Researcher: How does this starting minibinder sit on its target, a tetratricopeptide repeat protein?

Target: MAERRTDPARFHSARAETTGNTLMTTPSTDPDPTMEAIGRAVAEGHAGDTAAARRELLALWSAIGPTGDPLHRCSLAHYLADLYEDPAQALAWDIRALDAADALTDHRVQEHHATLQIAAFYPSLHLNLADDYRRLGSFTAATHHLTAARTHAPTLPNDAYGTMLRTALDQIAEAIAHQDTTKRPTSPGPTT

Starting binder: RRLSRENVRTLEFEVRGATLTIAADEDGDDYEAVIVNDDGDDEAIEILLFRLAVALRTFLGFR

This is the structural model for those sequences.
């Protein structure tokens, strides 16, 4: 077996800001220990310890609680869904991610502070639900979420992120049209 | 095996001046993700973390 990467992935923003580009960190604003903990757990999952990552993200989800920051909750649920091979479990977490995004949208409207970046969350959230329902054989629900994802797709930026999601939407649409329940690869090249 | 420049695929996303760079081997089995944020905008960092989750599922295909 090829030796897997054993070093943690480097996505802690404060640490990256201090090294590569001679940028100054803002030390008085290490702004979010919750984000740092989420990032650490994500790195563990992608280093191959999925059970540890799931356990840590579940603990964070519980600690934040149902009244916690909806942005944190949305991100946590979205990551948690990715850590389950079972589409029924993934579906449950993707539903929670969508619920949190709706709560985030409501919170921003109440504060009279809306941004296009929140609207751009919805294509991937609905795409994941469409894919989960497709894998479960629930093609009517999958089609409803595919339609919702496409309705939000104009909010996507015209960059690599938007291109990636528009491509994935087309792939999932094709799988739904063929009533294909198999787990689909998302790599650029052939897989399997 | 460590990532090398010749064998990596790279994605870069920007939100409000914060940048997420993902470099992964051709198979998506190993990756590094780095966020650079010099303005202290916590929301941009959280949006980029959300997009990392999307990219890991959608682009890198390790699931």
């Amino acid at each position: 077996m090829a030796e897997r990467r054993t070093d943690p992935a480097r996505f802690h923003s404060a640490r990256a800001e201090t090294t590569g580009n001679t940028l100054m960190t803002t030390p008085s604003t290490d702004p979010d220990p919750t984000m740092e903990a989420i990032g650490r757990a994500v790195a563990e999952g992608h280093a191959g310890d999925t059970a540890a990552a799931r356990r840590e993200l579940l603990a964070l989800w519980s600690a934040i609680g149902p009244t916690g920051d909806p942005l944190h909750r949305c991100s946590l649920a979205h990551y948690l869904a990715d850590l389950y091979e079972d589409p029924a479990q993934a579906l449950a977490w993707d539903i929670r991610a969508l619920d949190a995004a709706d709560a985030l949208t409501d919170h921003r409207v109440q504060e009279h502070h809306a941004t296009l970046q929140i609207a751009a969350f919805y294509p991937s959230l609905h795409l994941n639900l469409a894919d989960d329902y497709r894998r479960l054989g629930s093609f009517t629900a999958a089609t409803h979420h595919l339609t919702a994802a496409r309705t939000h797709a104009p909010t996507l930026p015209n960059d690599a992120y938007g291109t990636m999601l528009r491509t994935a939407l087309d792939q999932i649409a094709e799988a739904i049209a063929h009533q294909d329940t198999t787990k689909r690869p998302t790599s650029p090249g052939p897989t399997t | 095996r460590r990532l090398s420049r010749e064998n990596v695929r790279t994605l870069e996303f920007e939100v409000r001046g914060a940048t997420l760079t993902i470099a992964a081997d051709e198979d998506g089995d190993d990756y590094e993700a780095v966020i650079v944020n010099d303005d202290g905008d916590d929301e941009a960092i959280e949006i980029l973390l959300f997009r990392l989750a999307v990219a890991l599922r959608t682009f890198l295909g390790f699931r």

Modeller: Mainly through its helix. Binder Phe50 rests against target His78, Phe121 and Leu125, Val54 occupies a neighbouring, largely nonpolar patch, and Arg57 reaches a cluster of target aspartates. All structures and outcomes here come from computation, not experiment.

Researcher: Take V54L with A55V. In the helix, Val54 touches target Ser124, Tyr161 and Leu165, and Ala55 touches target Met164. Does the pair improve recognition?

Modeller: No, predicted recognition worsens, and no reliable pose emerges. Both swaps add bulk, which may crowd an already snug helix face.

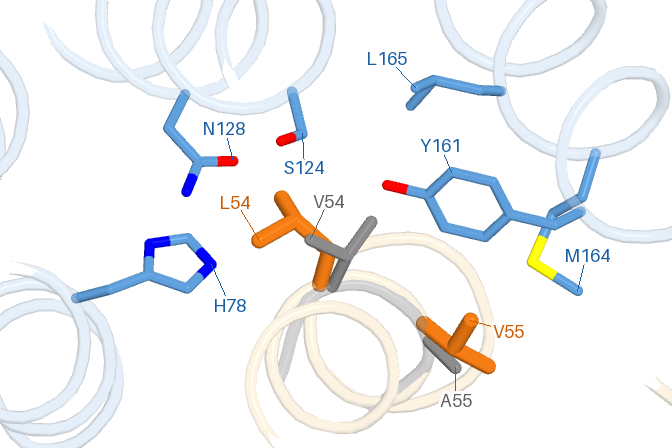
V54L and A55V near target Tyr161, Met164 and Leu165, with old side chains gray, new ones orange and target residues blue. Here and below, any dashes link polar atoms that lie close in one sampled model; some don't hold up in repeat predictions, and the text doesn't count them.

Researcher: Binder helix residue Glu46 lies against target Met35 and Leu71, near the like-charged Asp32, while Leu56 meets target His46. True or false: E46D with L56V changes binding very little.

Modeller: False; modelled binding deteriorates, leaving the placement uncertain. Shortening both side chains probably sacrifices packing while retaining the negative charge.

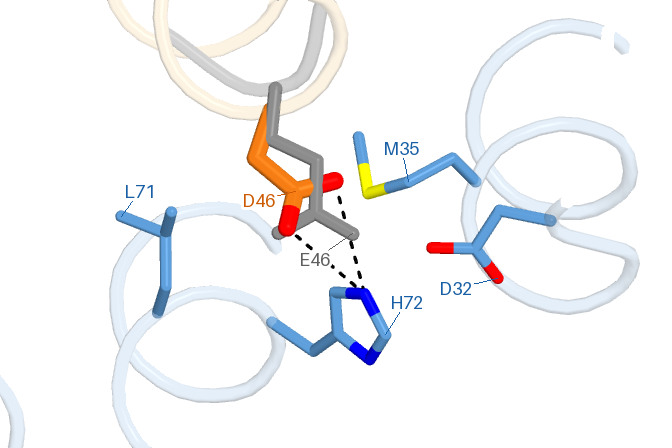
E46D beside target Asp32, Met35 and Leu71.

Researcher: Arg57, on the helix, forms salt bridges with target Asp82, Asp94, Asp131 and Asp132 and touches Asn128. How does R57Q fare against the parent sequence?

Modeller: About equally, by prediction. The binder shifts, and glutamine contacts target Asp82 and hydrogen bonds to Asn128. That may offset the lost salt bridges, since burying charges also carries a cost. Arginine stays.

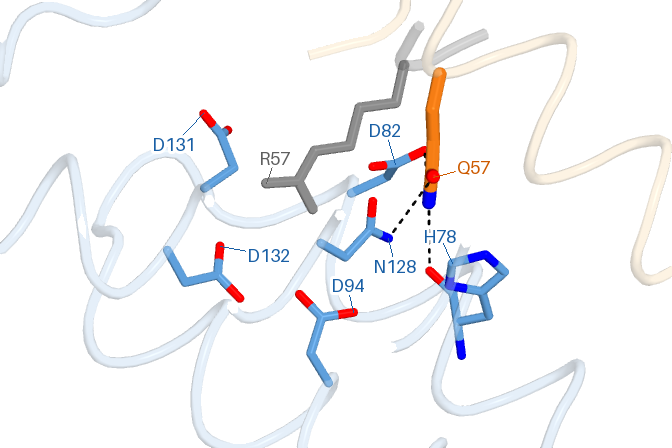
R57Q among target Asp82, Asp94, Asn128, Asp131 and Asp132.

Researcher: Leu60, also on the helix, grazes target Thr186. What happens to binding with L60I?

Modeller: It is expected to stay put. The pose moves and isoleucine finds no lasting partner, suggesting a peripheral position. Leucine remains.

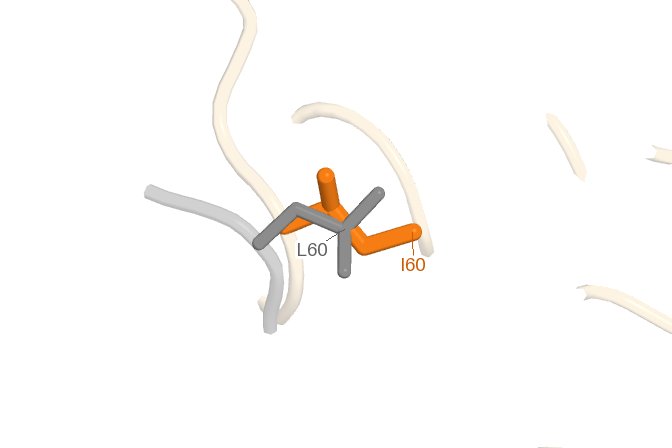
L60I, with no target residue close enough to draw.

Researcher: Binder loop residue Asp29 has no regular target contact, while helix residue Glu43 forms a salt bridge with target Arg108. My colleague expects D29A with E43T to bind more poorly. Do you agree?

Modeller: Yes, the prediction supports your colleague. No dependable pose results. Losing the salt bridge is a plausible cause, but neither swap is tested alone.

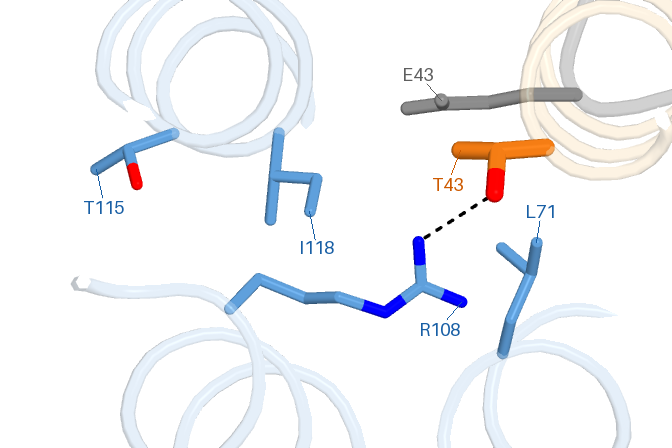
E43T near target Arg108 and Thr115.

Researcher: Ala33, on the binder's third strand, brushes target Phe11, and loop residue Asp38 has no stable target partner. Does A33Y with D38Y improve recognition?

Modeller: No, computed recognition declines, and the new contacts are unclear. Either large ring might be hard to accommodate, or the aspartate might be missed.

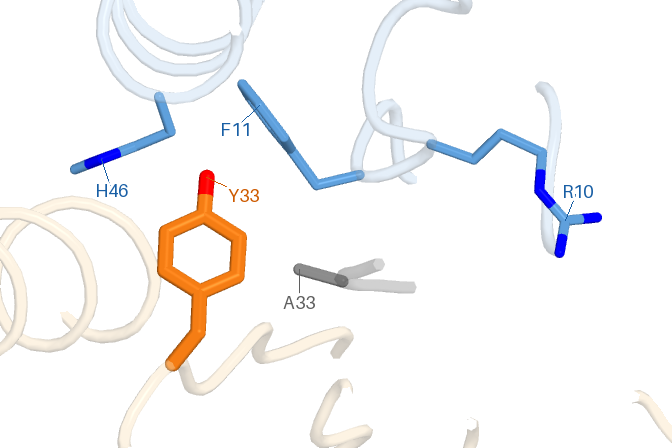
A33Y laid onto the earlier pose, near target Arg10, Phe11 and His46.

Researcher: True or false: D38V alone, at that same unengaged loop position, changes binding very little.

Modeller: False; predicted binding deteriorates, with no settled pose. The contacts don't explain this. Aspartate may support a loop shape that hydrophobic replacements disfavor, which would also fit the preceding design.

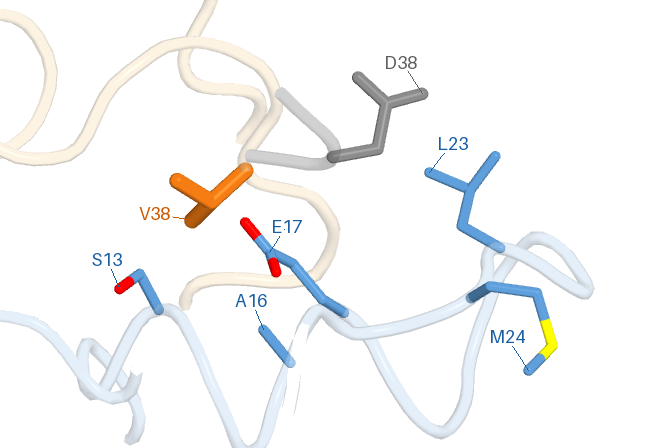
D38V laid onto the earlier pose, near target Ser13, Leu23 and Met24.

Researcher: Back to helix residue Ala55, against target Met164. How does A55L fare?

Modeller: It fares worse in the model and cannot be placed reliably. Together with the earlier design containing valine here, this suggests room for only a small side chain.

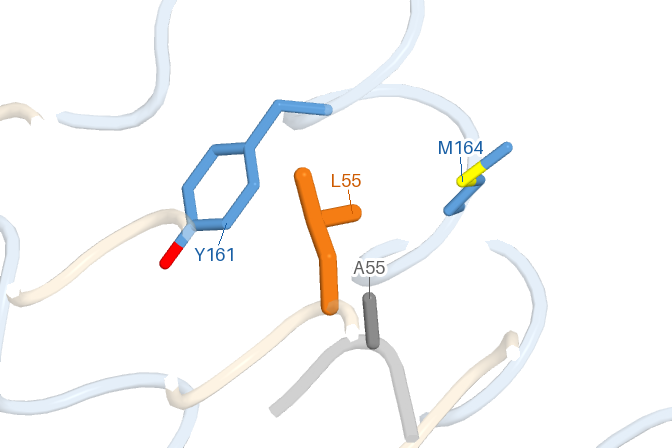
A55L beside target Tyr161 and Met164.

Researcher: What happens to binding with A33I, at the strand position that brushes target Phe11?

Modeller: It is predicted to go up, so this becomes the parent sequence. Isoleucine itself holds no steady contact, but the binder shifts: its Phe13, Leu52 and Ala53 gain packing on target Met164, Tyr79 and His78, respectively. Meanwhile Glu46 loses packing on target Met35, and Phe59 on target Met164. Isoleucine suits strands and may act indirectly, by adjusting how the sheet supports the helix.

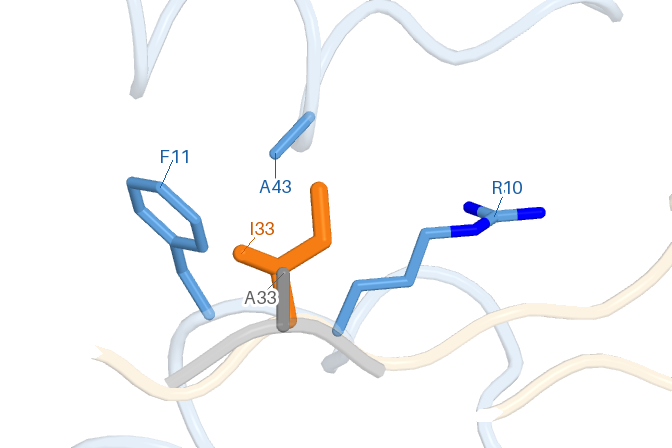
A33I near target Arg10, Phe11 and Ala43.

Researcher: In the binder's helix, Asp42 skims target Ser28, and Phe59 now only skims target Met164, Ser187 and Pro188. Is D42Q with F59L poorer, as my colleague expects?

Modeller: Yes, predicted binding is far poorer, with no trustworthy pose. Such light contacts don't account for the drop; the binder's own fold may be affected.

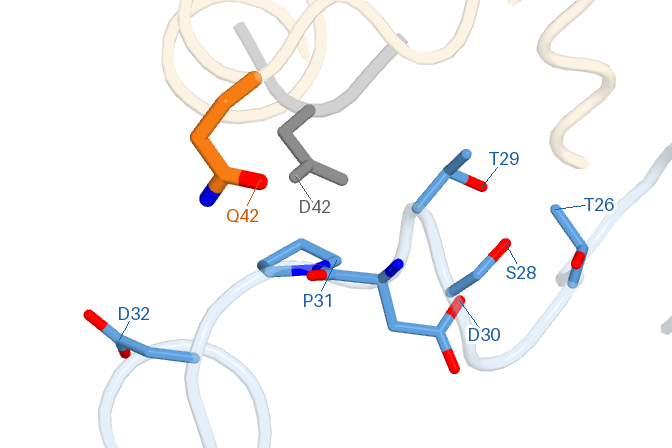
D42Q near target Ser28, Asp30 and Asp32.

Researcher: Binder Glu32, on the third strand, rests against target Thr6. Does E32A improve recognition?

Modeller: No, modelled recognition worsens and the docking becomes uncertain. Alanine may be too short to maintain that contact, and removing the charge could also matter.

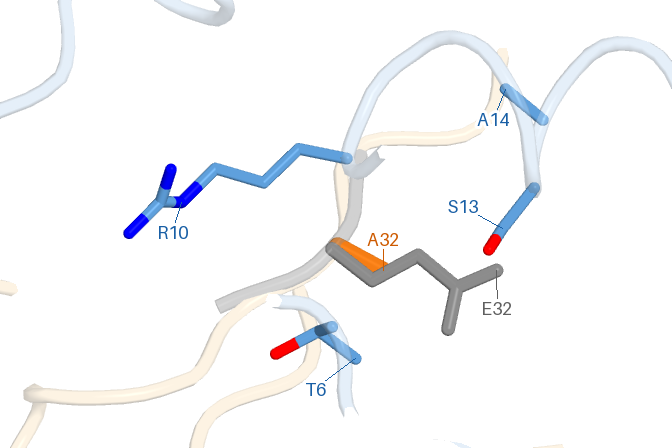
E32A laid onto the earlier pose, near target Thr6 and Arg10.

Researcher: On the helix, Leu49 touches target Met35 and its backbone hydrogen bonds to target Tyr79, while Arg51 lies along target Tyr161. True or false: L49F with R51G changes little.

Modeller: False; computed binding deteriorates sharply, without a clear pose. Glycine removes a packing side chain and tends to weaken helices, while phenylalanine may crowd its site. Either could be responsible.

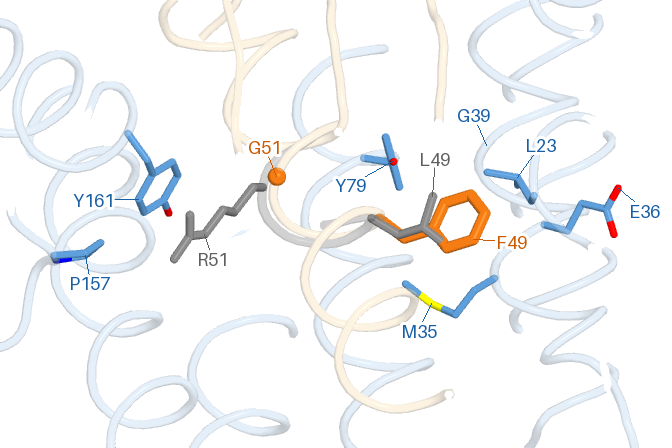
L49F and R51G laid onto the earlier pose, near target Met35, Tyr79 and Tyr161.

Researcher: Binder Arg57 now pairs with target Asp82, Asp94 and Asp132 and hydrogen bonds to Asn128. The binder's terminal Arg63 sits near the like-charged target Arg135 and makes a backbone hydrogen bond to Lys183. How does R57S with R63E fare?

Modeller: Far worse, by prediction, and its placement is unresolved. Serine probably cannot reach the partners available to arginine or glutamine, and glutamate may be repelled by the nearby aspartates. Their effects cannot be separated.

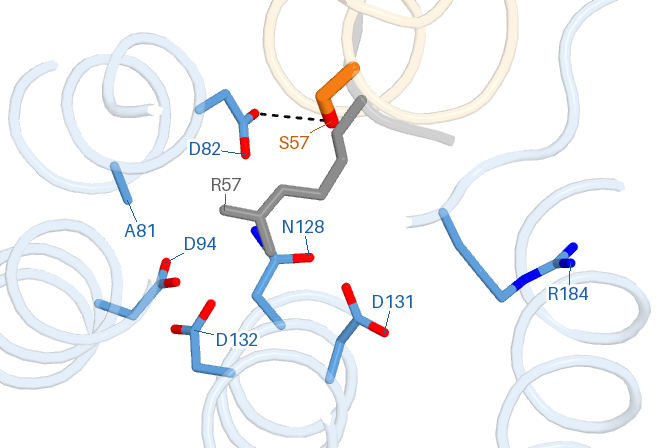
R57S among target Asp82, Asp94, Asn128 and Asp132.

Researcher: Helix residue Thr58 touches target Met164. What happens to binding with T58W?

Modeller: Predicted binding goes up greatly, and the swap joins the parent sequence. Tryptophan keeps target Met164, reaches Leu127, Asp131, Ala168 and Ile172, and hydrogen bonds to Asn128. Its ring appears to fill a mostly hydrophobic hollow that threonine leaves open, with the ring NH suited to the polar rim. That seemingly outweighs the packing lost as the pose shifts: binder Phe13, Leu56 and Arg57 against target Met164, Val42 and Asp82, respectively.

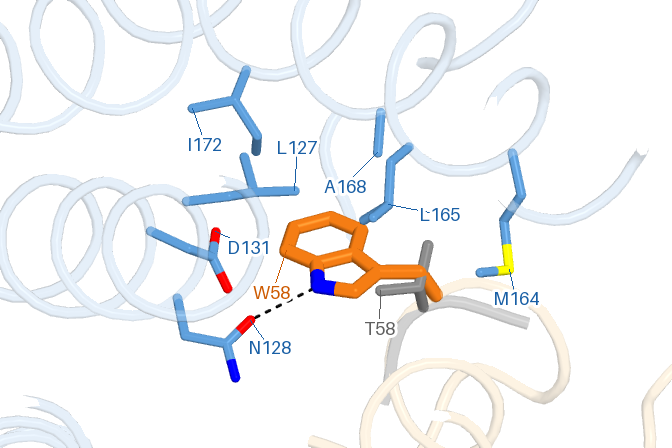
T58W among target Leu127, Asn128, Met164, Ala168 and Ile172.

Researcher: Binder Arg57 still pairs with the aspartates. Arg63 now lies against target Asp82 and Glu85, near Lys183, and hydrogen bonds to the Tyr84 backbone. My colleague expects R57K with R63F to bind more poorly. Your opinion?

Modeller: No, modelled binding is comparable. In an altered pose, lysine forms a salt bridge with target Asp131 and touches Asp82 and Asn128, while phenylalanine covers target Gly45, Asp82 and Leu83. Added packing may balance the lost polar interactions. Neither swap is kept.

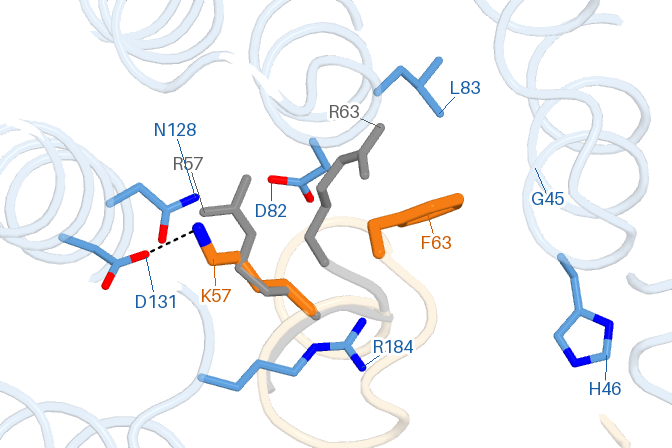
R57K and R63F, with the old binder laid onto the new pose, near target Asp82, Leu83 and Asp131.

Researcher: Val34, on the third strand, makes glancing contact with target Ala9. Does V34T improve recognition?

Modeller: No; predicted recognition is essentially unaffected. Threonine has no persistent partner, though a shift brings binder Glu43 against target Leu116. Its similar shape probably makes it an easy substitute, but valine stays.

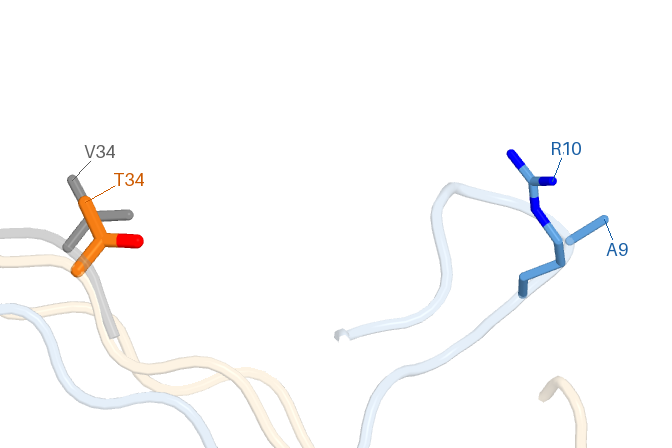
V34T near target Ala9 and Arg10.

Researcher: Binder loop residue Arg16 just reaches target Gln117. True or false: R16A changes binding very little.

Modeller: True, as computed. Alanine makes no steady contact, and the binder resettles with its Leu11 against target Met164. The arginine seems to contribute little. The parent sequence is unchanged.

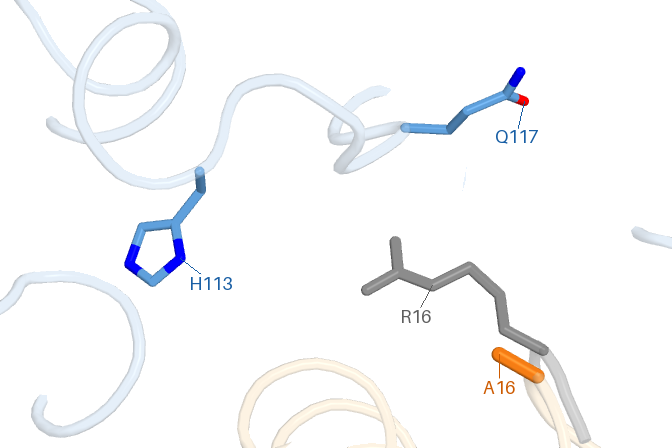
R16A near target His113 and Gln117.

Researcher: Binder loop residues Asp30 and Gly40 have no consistent target contacts. How does D30N with G40D fare?

Modeller: It fares better in the prediction, and both swaps are kept. Neither new residue engages the target steadily, but the pose shifts: binder Phe13 and Val54 gain target Met164, and Leu56 gains target Asp82, while Val54 leaves target His78. Altered loop shape or charge placement may reseat the helix, though neither swap can be credited alone.

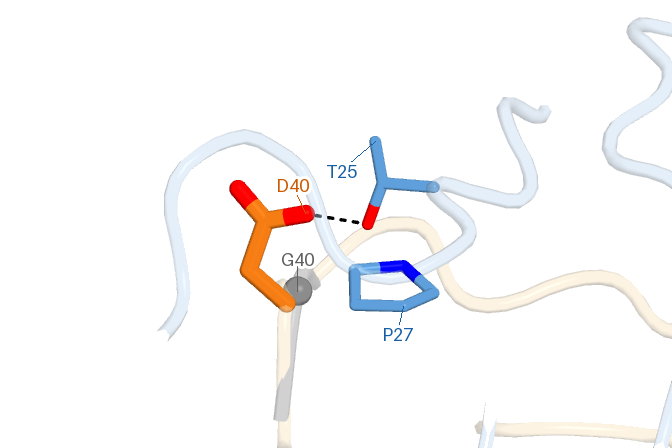
G40D near target Thr25 and Pro27.

Researcher: Which design is best overall?

Modeller: The one carrying D30N, A33I, G40D and T58W. It is predicted to bind far better than the start, with a confidently modelled interface.

Final binder: RRLSRENVRTLEFEVRGATLTIAADEDGDNYEIVIVNDDDDDEAIEILLFRLAVALRWFLGFR

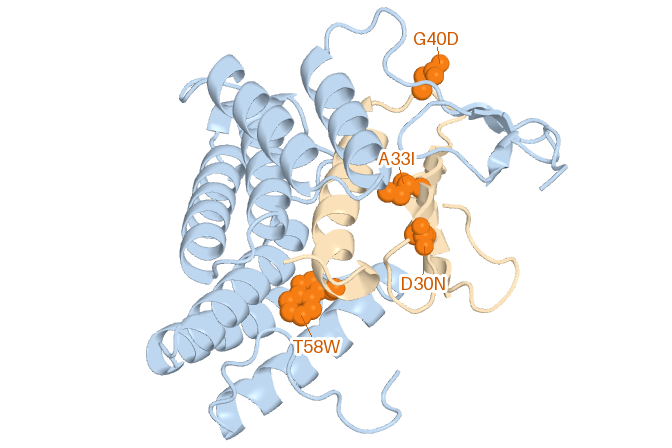
The final complex, with the target pale blue, the binder pale orange and side chains differing from the start as orange spheres.

Researcher: What does this target want from a binder?

Modeller: The predictions favor a helix with a closely fitted hydrophobic face: Leu49 on target Met35, Phe50 among target His78, Phe121 and Leu125, and Val54 by target Tyr161 and Leu165. Size depends on the site, with small alanine favored at binder position 55 and tryptophan at 58. Position 57 suits a long polar or positive side chain facing the target's aspartates and Asn128. Away from direct contact, the predictions favor binder Ile33, and Asn30 together with Asp40.

They disfavor leucine at 55, alanine at 32 and valine at 38. They also disfavor, on evidence from paired swaps only, shortening Glu46 and Leu56, combining D29A with E43T, and especially L49F with R51G, R57S with R63E, or D42Q with F59L. A residue with little target contact is not necessarily free to change.